# Fitting a nanobody to a glutathione peroxidase, one change at a time

The target is a glutathione peroxidase from Rhodobacterales.

Target sequence: MKQIALALALTLPATTLSADPMQFTALEGGPLNLRDYAGHVVVVVNTASFCAYTPQYQALQQLHDSDEGITVVGLPSDDFGGQEYGTEEEVAEFCEAMFGITFPMSDILHVRGTQAHEFFDWVGTQDVAGAQAQWNFHKWIIAPDGTLAGSLPTAITPESAEMRDMIARARTM

The binder is a nanobody, numbered here straight along its chain rather than by an antibody scheme.

Starting sequence: DVQLQASGGGSVQAGGSLRLSCVASQNIDDSWVAGWYRQVPGSQRERVALIGLGRTDYAGSVEGRFTISRDNAKNSIYLQMNNLKPEDSAVYYCRAGYRGTYWGQGTQVTVSS

Computed backbone of the complex, before any changes:
């Protein structure tokens, strides 16, 4: 007599979570989640080390330092023009050495194409004009409630009236 | 596809000077981030100096003794090394970045006490 033990495999539903658009890896390693800055205006910028607009790093650091209610977050990438170092250690050393950057930065990521970080898909769903980056140093302004308040193209500098006005509007959200 | 040729290494007594040259195969201007790195056998390559984007930077161990400069007419980056110390002995590499990054061949610097 062979007992056929019918093993009832409980198939737990595979919860396929969409990748979290606010979850990044920090440049130094470990988590970097934009929700940790809730209550602040978060200025998100796709960055590069060898770009003509890279000097905007100085004004981004000044913006970050100027107001406890503002957090700047940098997202380094080589997707526009191949204008980044190949390693996170090199990016970190450059940013500290050349511009004294102390605001949070992610690891090197993709800002466009099929390997783009989910953040860049998320901004496209937010009904904000011009939310797709066309070059390095595009800015996304995230309101204290976590919504996308707006975006600003590369040429709009962090010290501009346009940036100030966008941040002021974002604070009310 | 930028080729970088580093030269000017050699042997010198402590307190002496050397000038390293790095010649690029095409024009490199201030929009390029160029620099010098050095490596002692068994150690990681370390940054010595950077130039570009209207800025210069120096490692603390060389600040005040080394000067980086660029001559756009000669497609060249230079490192003037003064008051050399035995600790400055290494293979020196130039690097330049714009669309991608490029390394030169090493040039040996040896500082005897």

Every structure, contact and change in affinity below is computed by a prediction model, not measured, and real binding may differ.

## Y98H and T101S

Both mutations fall in CDR3 of the starting nanobody. Tyr98 only grazes the target, near Phe50, Gly81, Gly82 and Gln83. Thr101 rests against the target's Phe50. Y98H swaps a large aromatic ring for a smaller, more polar one, and T101S trims away a methyl group.

In silico, the affinity of the Y98H, T101S mutant declines relative to the parent sequence, so neither mutation is kept. The model doesn't place this mutant reliably, so its new contacts can't be read. Both mutations remove some nonpolar surface close to Phe50, which may contribute, but the pair doesn't show which one matters more.

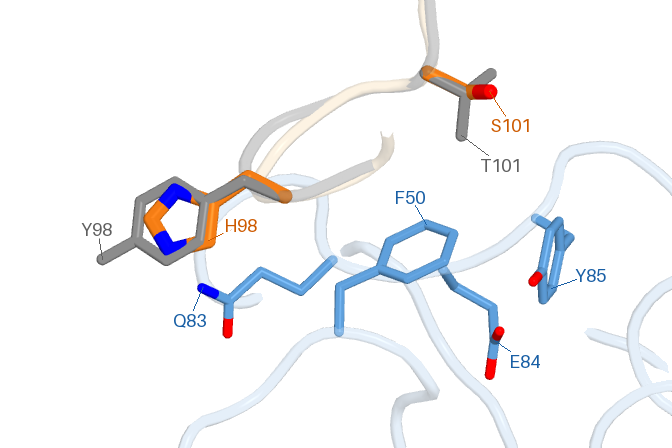
Y98H and T101S, with the old side chains in gray, the new ones in orange and the target's Phe50, Gln83, Glu84 and Tyr85 in blue, laid onto the parent's pose. Each close-up shows one of several predicted models, with close polar atoms joined by dashes; a bond that most other predictions lack is treated as absent in the text.

## L50A

Leu50 sits in CDR2, where its side chain lies against the target's Met98. L50A cuts that side chain back to a single methyl group.

Relative to the parent sequence, the predicted affinity of this mutant for the target is much lower, and Leu50 stays. No trustworthy pose comes with the result. The likely reason is size: alanine is still nonpolar, but it is probably too short to fill the space beside Met98.

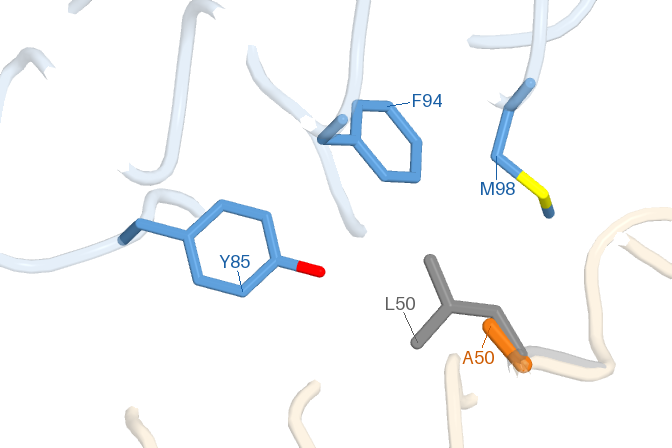
L50A laid onto the parent's pose, beside the target's Tyr85, Phe94 and Met98.

## R99T

Arg99, in CDR3, makes only light contact with the target's Gly81, Gly82 and Gln83. R99T replaces a long, positively charged side chain with a short, neutral one.

In the R99T mutant, the binder's predicted hold on the target is much weaker, so the arginine remains. The light contacts of Arg99 don't explain so large a drop, and the mutant's own pose is too uncertain to help. One possibility is that the positive charge matters at longer range, since this face of the target carries several acidic residues.

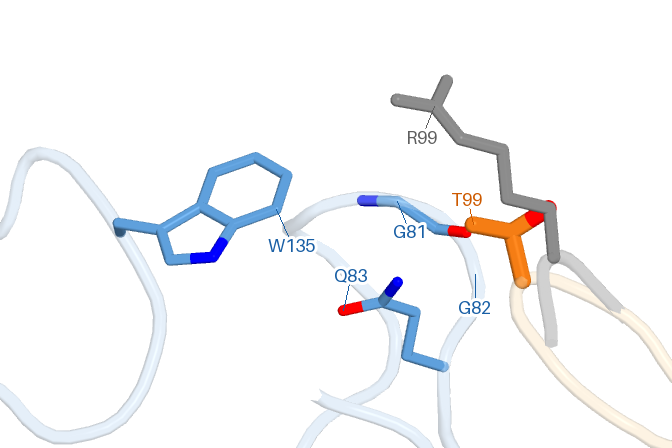
R99T laid onto the parent's pose, near the target's Gly81, Gly82, Gln83 and Trp135.

## R55K and R99E

This mutant changes two arginines. Arg55, in CDR2, hydrogen-bonds to the target's Gln58 and lies against Met98 and Phe99. R55K keeps the positive charge but changes the group that carries it. Arg99, in CDR3, still only brushes Gly81, Gly82 and Gln83, and R99E reverses its charge.

In silico, this double mutant's affinity declines relative to the parent sequence, and both arginines are retained. Its contacts can't be read with confidence. A negative charge at position 99 would be expected to suit an acidic surface poorly, but the loss can't be assigned to either mutation alone.

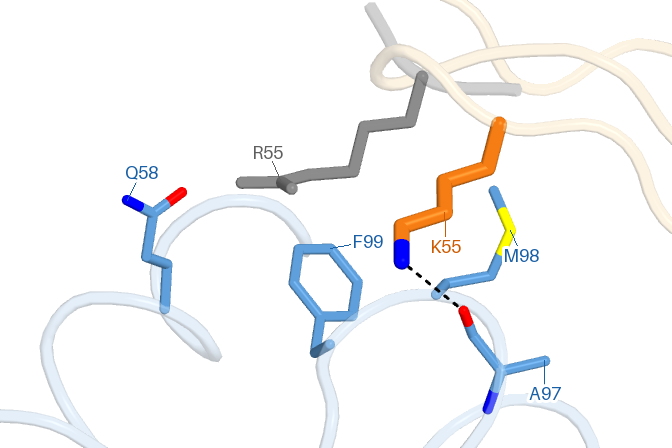
R55K, with the target's Gln58, Ala97, Met98 and Phe99 around it.

## G52L

Gly52 is a CDR2 residue that comes only marginally into contact with the target's Met98. G52L puts a bulky, greasy side chain where there was none.

Relative to the parent sequence, this mutant's predicted affinity is sharply lowered, and Gly52 is kept. The model offers no dependable placement for the new leucine. Crowding is a plausible cause, because a large side chain needs room that glycine never had to claim.

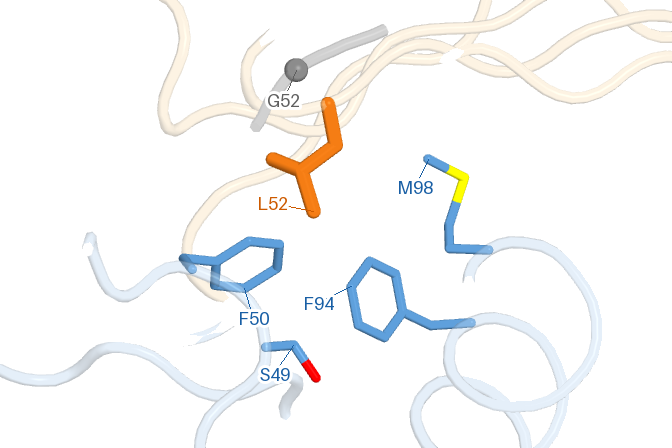
G52L, near the target's Ser49, Phe50, Phe94 and Met98.

## Y98H and G100P

Y98H returns, this time with a different partner in CDR3. Tyr98 still makes only slight contact around Phe50 and Gly81 to Gln83. Gly100 forms a hydrogen bond with the target's Gly82, backbone to backbone, and G100P puts a rigid proline there.

In the Y98H, G100P mutant, the binder's predicted hold on the target is stronger. Both mutations carry forward into the new parent sequence.

The binder shifts on the target. His98 now rests against Phe50, while Pro100 has no steady contact with the target. Elsewhere, the binder's Tyr37 hydrogen-bonds to and lies against Glu93, and Arg47 gains a salt bridge with Glu96. In exchange, Val33 loses Phe50, Leu53 loses Thr54 and Arg95 loses its packing against Tyr85. The new polar and charged contacts with the target's acidic residues may outweigh those losses. The two mutations arrive together, so neither can be credited alone.

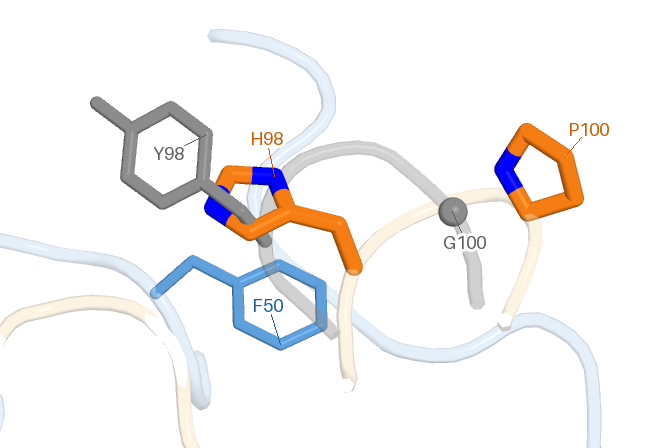
Y98H and G100P in the new pose, with the old binder laid over it and the target's Phe50 shown.

## H98S, R99D and T101S

All three mutations are in CDR3. In the parent sequence, His98 lies against the target's Phe50, Arg99 now forms a salt bridge with Asp78, and Thr101 hydrogen-bonds to Glu90. H98S removes the aromatic ring, R99D turns a positive charge negative, and T101S keeps the hydroxyl but loses a methyl.

In silico, the triple mutant's affinity falls far below that of the parent sequence, which stays as it was. The resulting pose is not clear enough to interpret. Charge offers one likely reason: an aspartate at 99 would face the target's Asp78 with like charge instead of pairing with it. How much the other two mutations add is unknown.

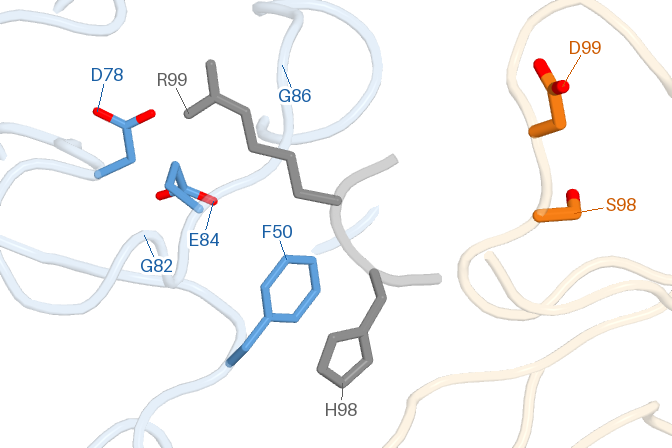
H98S and R99D laid onto the parent's pose, with the target's Phe50, Asp78, Gly82, Glu84 and Gly86.

## L50F and G97D

Leu50, in CDR2, still sits against the target's Met98, and L50F exchanges it for a larger, aromatic side chain. Gly97, in CDR3, just reaches Phe50 and Tyr85, and G97D gives it a negatively charged side chain.

Relative to the parent sequence, the predicted affinity of this mutant is much reduced, and neither mutation is adopted. Its contacts remain unresolved. Phenylalanine may be a poor fit in shape beside Met98, and aspartate adds negative charge near an already acidic surface, but the pair leaves the two effects tangled.

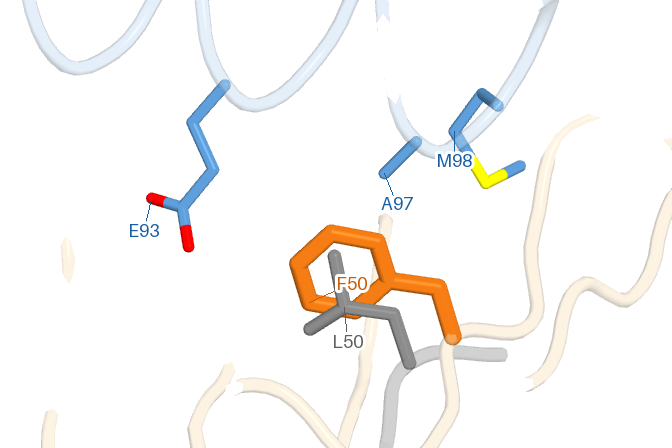
L50F, beside the target's Glu93, Ala97 and Met98.

## L50M, I51V and L53H

Three CDR2 positions change at once. Leu50 packs against the target's Met98, Ile51 only skims that same methionine, and Leu53 lies against Phe94 and Phe99. L50M keeps a nonpolar side chain but makes it longer and unbranched, I51V shortens one slightly, and L53H brings in a polar aromatic ring.

In the L50M, I51V, L53H mutant, the binder's predicted hold on the target is far stronger, and all three mutations join the parent sequence.

Met50 keeps the contact with Met98, and Val51 still does little more than graze it. His53 changes most: its side chain hydrogen-bonds to the backbone of the target's Ser49 and packs against Phe50, Thr54, Phe94 and Phe99. Val33 regains Phe50, and Arg55 hydrogen-bonds to the backbone of Met98. One less favorable feature is that the binder's Asp57 now lies close to Glu96, which has the same charge. Histidine's mix of aromatic and polar character probably helps at 53, although the gain belongs to the trio.

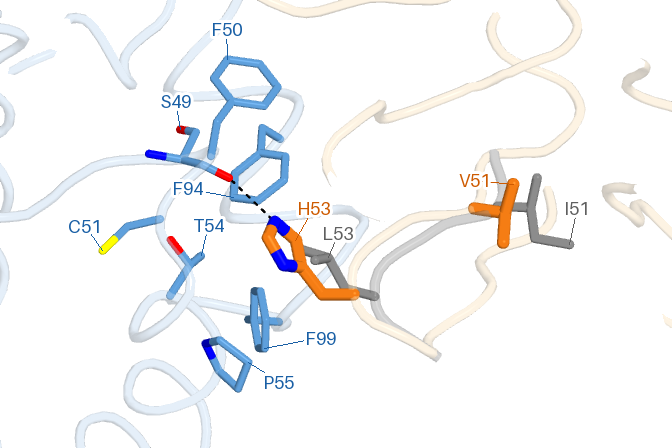
I51V and L53H, with the target's Ser49, Phe50, Cys51, Thr54, Pro55, Phe94 and Phe99.

## M50W and T101L

Met50, in CDR2, rests against the target's Met98, and M50W substitutes a much bulkier aromatic side chain. Thr101, in CDR3, hydrogen-bonds to Glu90, and T101L replaces it with a purely nonpolar residue.

In silico, this double mutant's affinity drops well below that of the parent sequence, so Met50 and Thr101 stay. The model can't settle on a reliable arrangement. Leucine cannot make a side-chain hydrogen bond to Glu90, and tryptophan may simply be too large for its spot. Either could contribute.

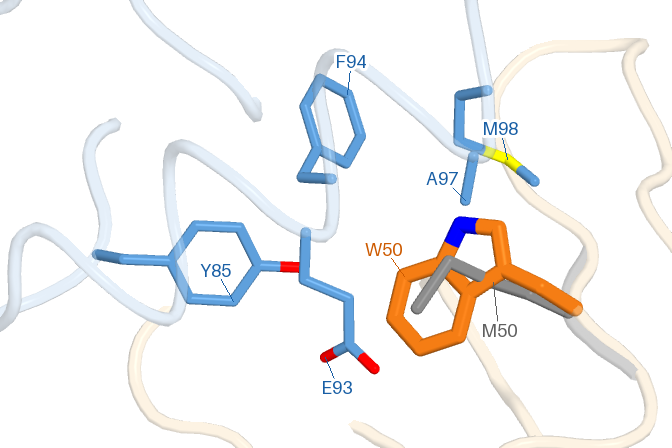
M50W laid onto the parent's pose, among the target's Tyr85, Glu93, Phe94, Ala97 and Met98.

## G97S

Gly97, in CDR3, has only slight contact with the target's Phe50. G97S adds a small side chain ending in a hydroxyl.

Relative to the parent sequence, this mutant's predicted affinity is raised, and G97S is carried forward. Ser97 now packs against both Phe50 and Tyr85. Because this mutation is tested alone, the gain is its own. The likely explanation is that serine adds a little contact surface while remaining small and uncharged.

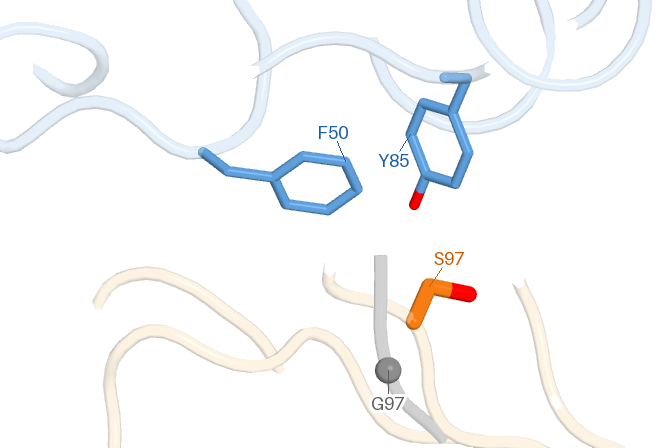
G97S, with the target's Phe50 and Tyr85.

## V33T

Val33, in CDR1, sits against two aromatic residues of the target, Phe50 and Phe94. V33T keeps nearly the same size but trades a methyl for a hydroxyl.

In the V33T mutant, the binder's predicted hold on the target is weaker, and the valine is retained. Thr33 gains a hydrogen bond to Tyr85 but gives up the packing on Phe50 and Phe94, and the binder's Ser97 also loses Phe50. The new polar contact apparently doesn't make up for the lost nonpolar ones.

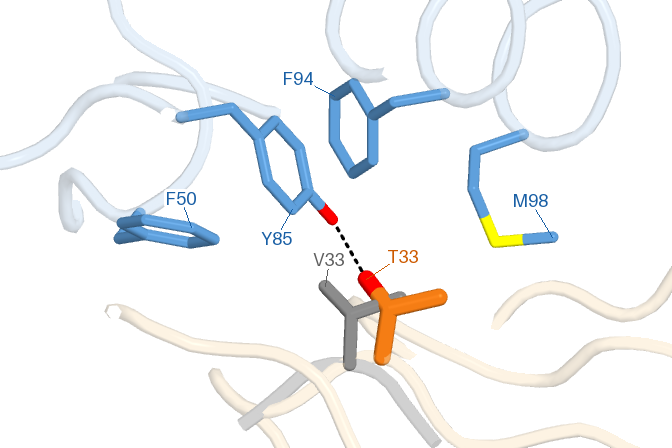
V33T, near the target's Phe50, Tyr85, Phe94 and Met98.

## R95H, H98W and T101R

Three CDR3 residues change here. Arg95 forms salt bridges with the target's Glu90 and Glu93, His98 packs against Phe50, and Thr101 hydrogen-bonds to Glu90. R95H shortens a charged side chain, H98W installs a much larger ring, and T101R introduces a new positive charge.

In silico, the affinity of this triple mutant is far lower than that of the parent sequence, and none of its mutations is kept. Arg101 takes over the salt bridges with Glu90 and Glu93, while His95 has no steady contact with the target. Trp98 merely grazes Phe50 and Gly82, and the binder's Arg47 loses Ala97. Charge pairing with the two glutamates survives, so its loss can't be the explanation. The bulky tryptophan's poorer contact with Phe50 may be part of it.

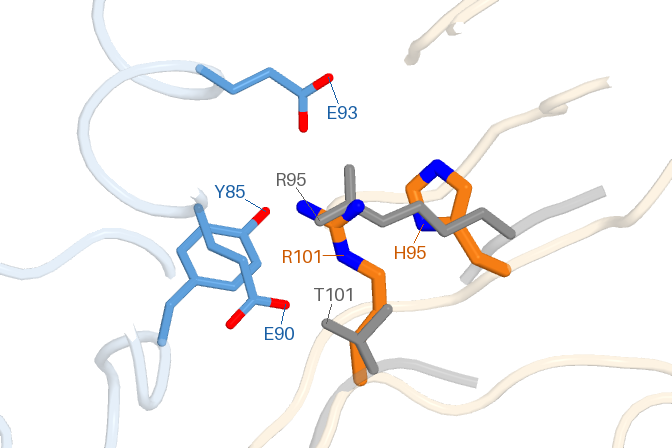
R95H and T101R, facing the target's Tyr85, Glu90 and Glu93.

## M50A

Met50, in CDR2, packs against the target's Met98. M50A strips it back to a methyl group, this time with no other mutation alongside.

Relative to the parent sequence, the predicted affinity of this mutant is greatly lowered, and Met50 remains. Ala50 hardly reaches Met98. Val33 moves onto Met98 but loses Phe50, Arg47 loses its packing on Glu93, and Ser97 loses Phe50. As with L50A, the short side chain probably leaves too little nonpolar contact.

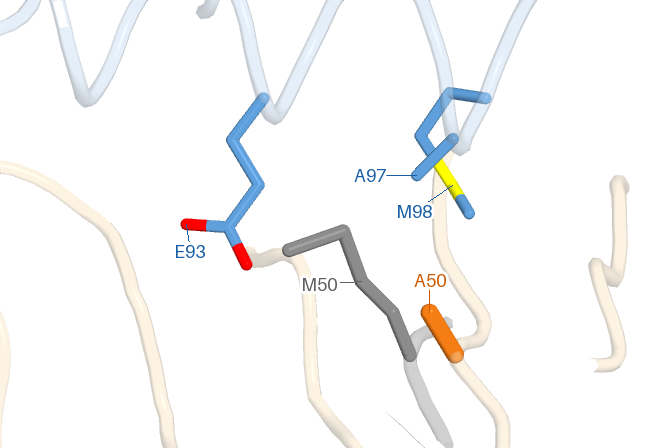
M50A, beside the target's Glu93, Ala97 and Met98.

## V51P

Val51, in CDR2, makes only marginal contact with the target's Met98. V51P replaces it with proline, whose ring restricts the backbone.

In the V51P mutant, the binder's predicted hold on the target is much weaker, so Val51 stays. Such a minor contact doesn't account for the size of the loss, and no reliable pose is available to examine. Proline's rigidity may disturb the shape of CDR2, but that is only a guess.

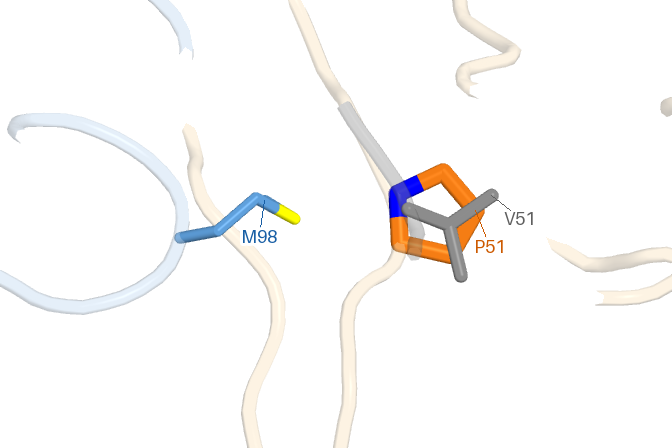
V51P laid onto the parent's pose, near the target's Met98.

## The final design

The best design is the sequence that emerged from G97S, and its predicted affinity is far better than the starting nanobody's. It carries L50M, I51V, L53H, G97S, Y98H and G100P.

Final sequence: DVQLQASGGGSVQAGGSLRLSCVASQNIDDSWVAGWYRQVPGSQRERVAMVGHGRTDYAGSVEGRFTISRDNAKNSIYLQMNNLKPEDSAVYYCRASHRPTYWGQGTQVTVSS

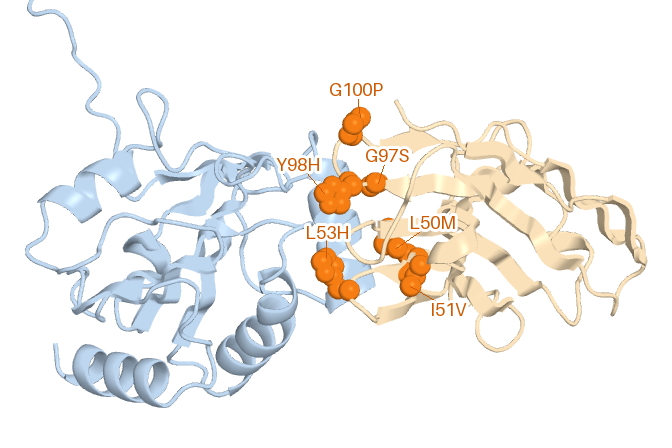
The whole final complex, with the target in pale blue, the binder in pale orange and the side chains that differ from the start as orange spheres.

## What this target wants from a binder

The predictions favor a nonpolar center framed by positive charge. At position 50, they favor a medium-sized, nonpolar side chain against the target's Met98. Leucine serves and methionine sits in the best design, while alanine fails alone in both backgrounds. Phenylalanine and tryptophan also fare badly, though each was tested with a second mutation. At position 33, valine suits Phe50 and Phe94 better than threonine does.

Position 53 appears to welcome histidine, which can both hydrogen-bond and pack, though its benefit was never separated from L50M and I51V. Position 97 favors a small, neutral serine. Aspartate there appeared only in a losing pair. His98 belongs to the best design, but Y98H was predicted to help beside G100P and not beside T101S, so its value seems to depend on its surroundings.

The target's acidic residues call for positive partners. In the final model, Arg47 and Arg95 pair with Glu93, Arg47 also reaches Glu96, Arg95 also reaches Glu90, and Arg99 pairs with Asp78. Of these, Arg99 has the clearest support: losing it alone is costly, and both mutants with an acidic residue there are weaker. Arg55 is worth keeping for its contacts with Gln58, Met98 and Phe99, although lysine was tried only alongside R99E. Thr101, which hydrogen-bonds to Glu90, is also a cautious keep, since every mutant that changes it is weaker but always has other mutations too.

The predictions advise against bulk at position 52, proline at 51, and short side chains at 50. They also suggest caution with new negative charge facing this acidic surface, and with trading nonpolar contact on Phe50 and Phe94 for a single hydrogen bond.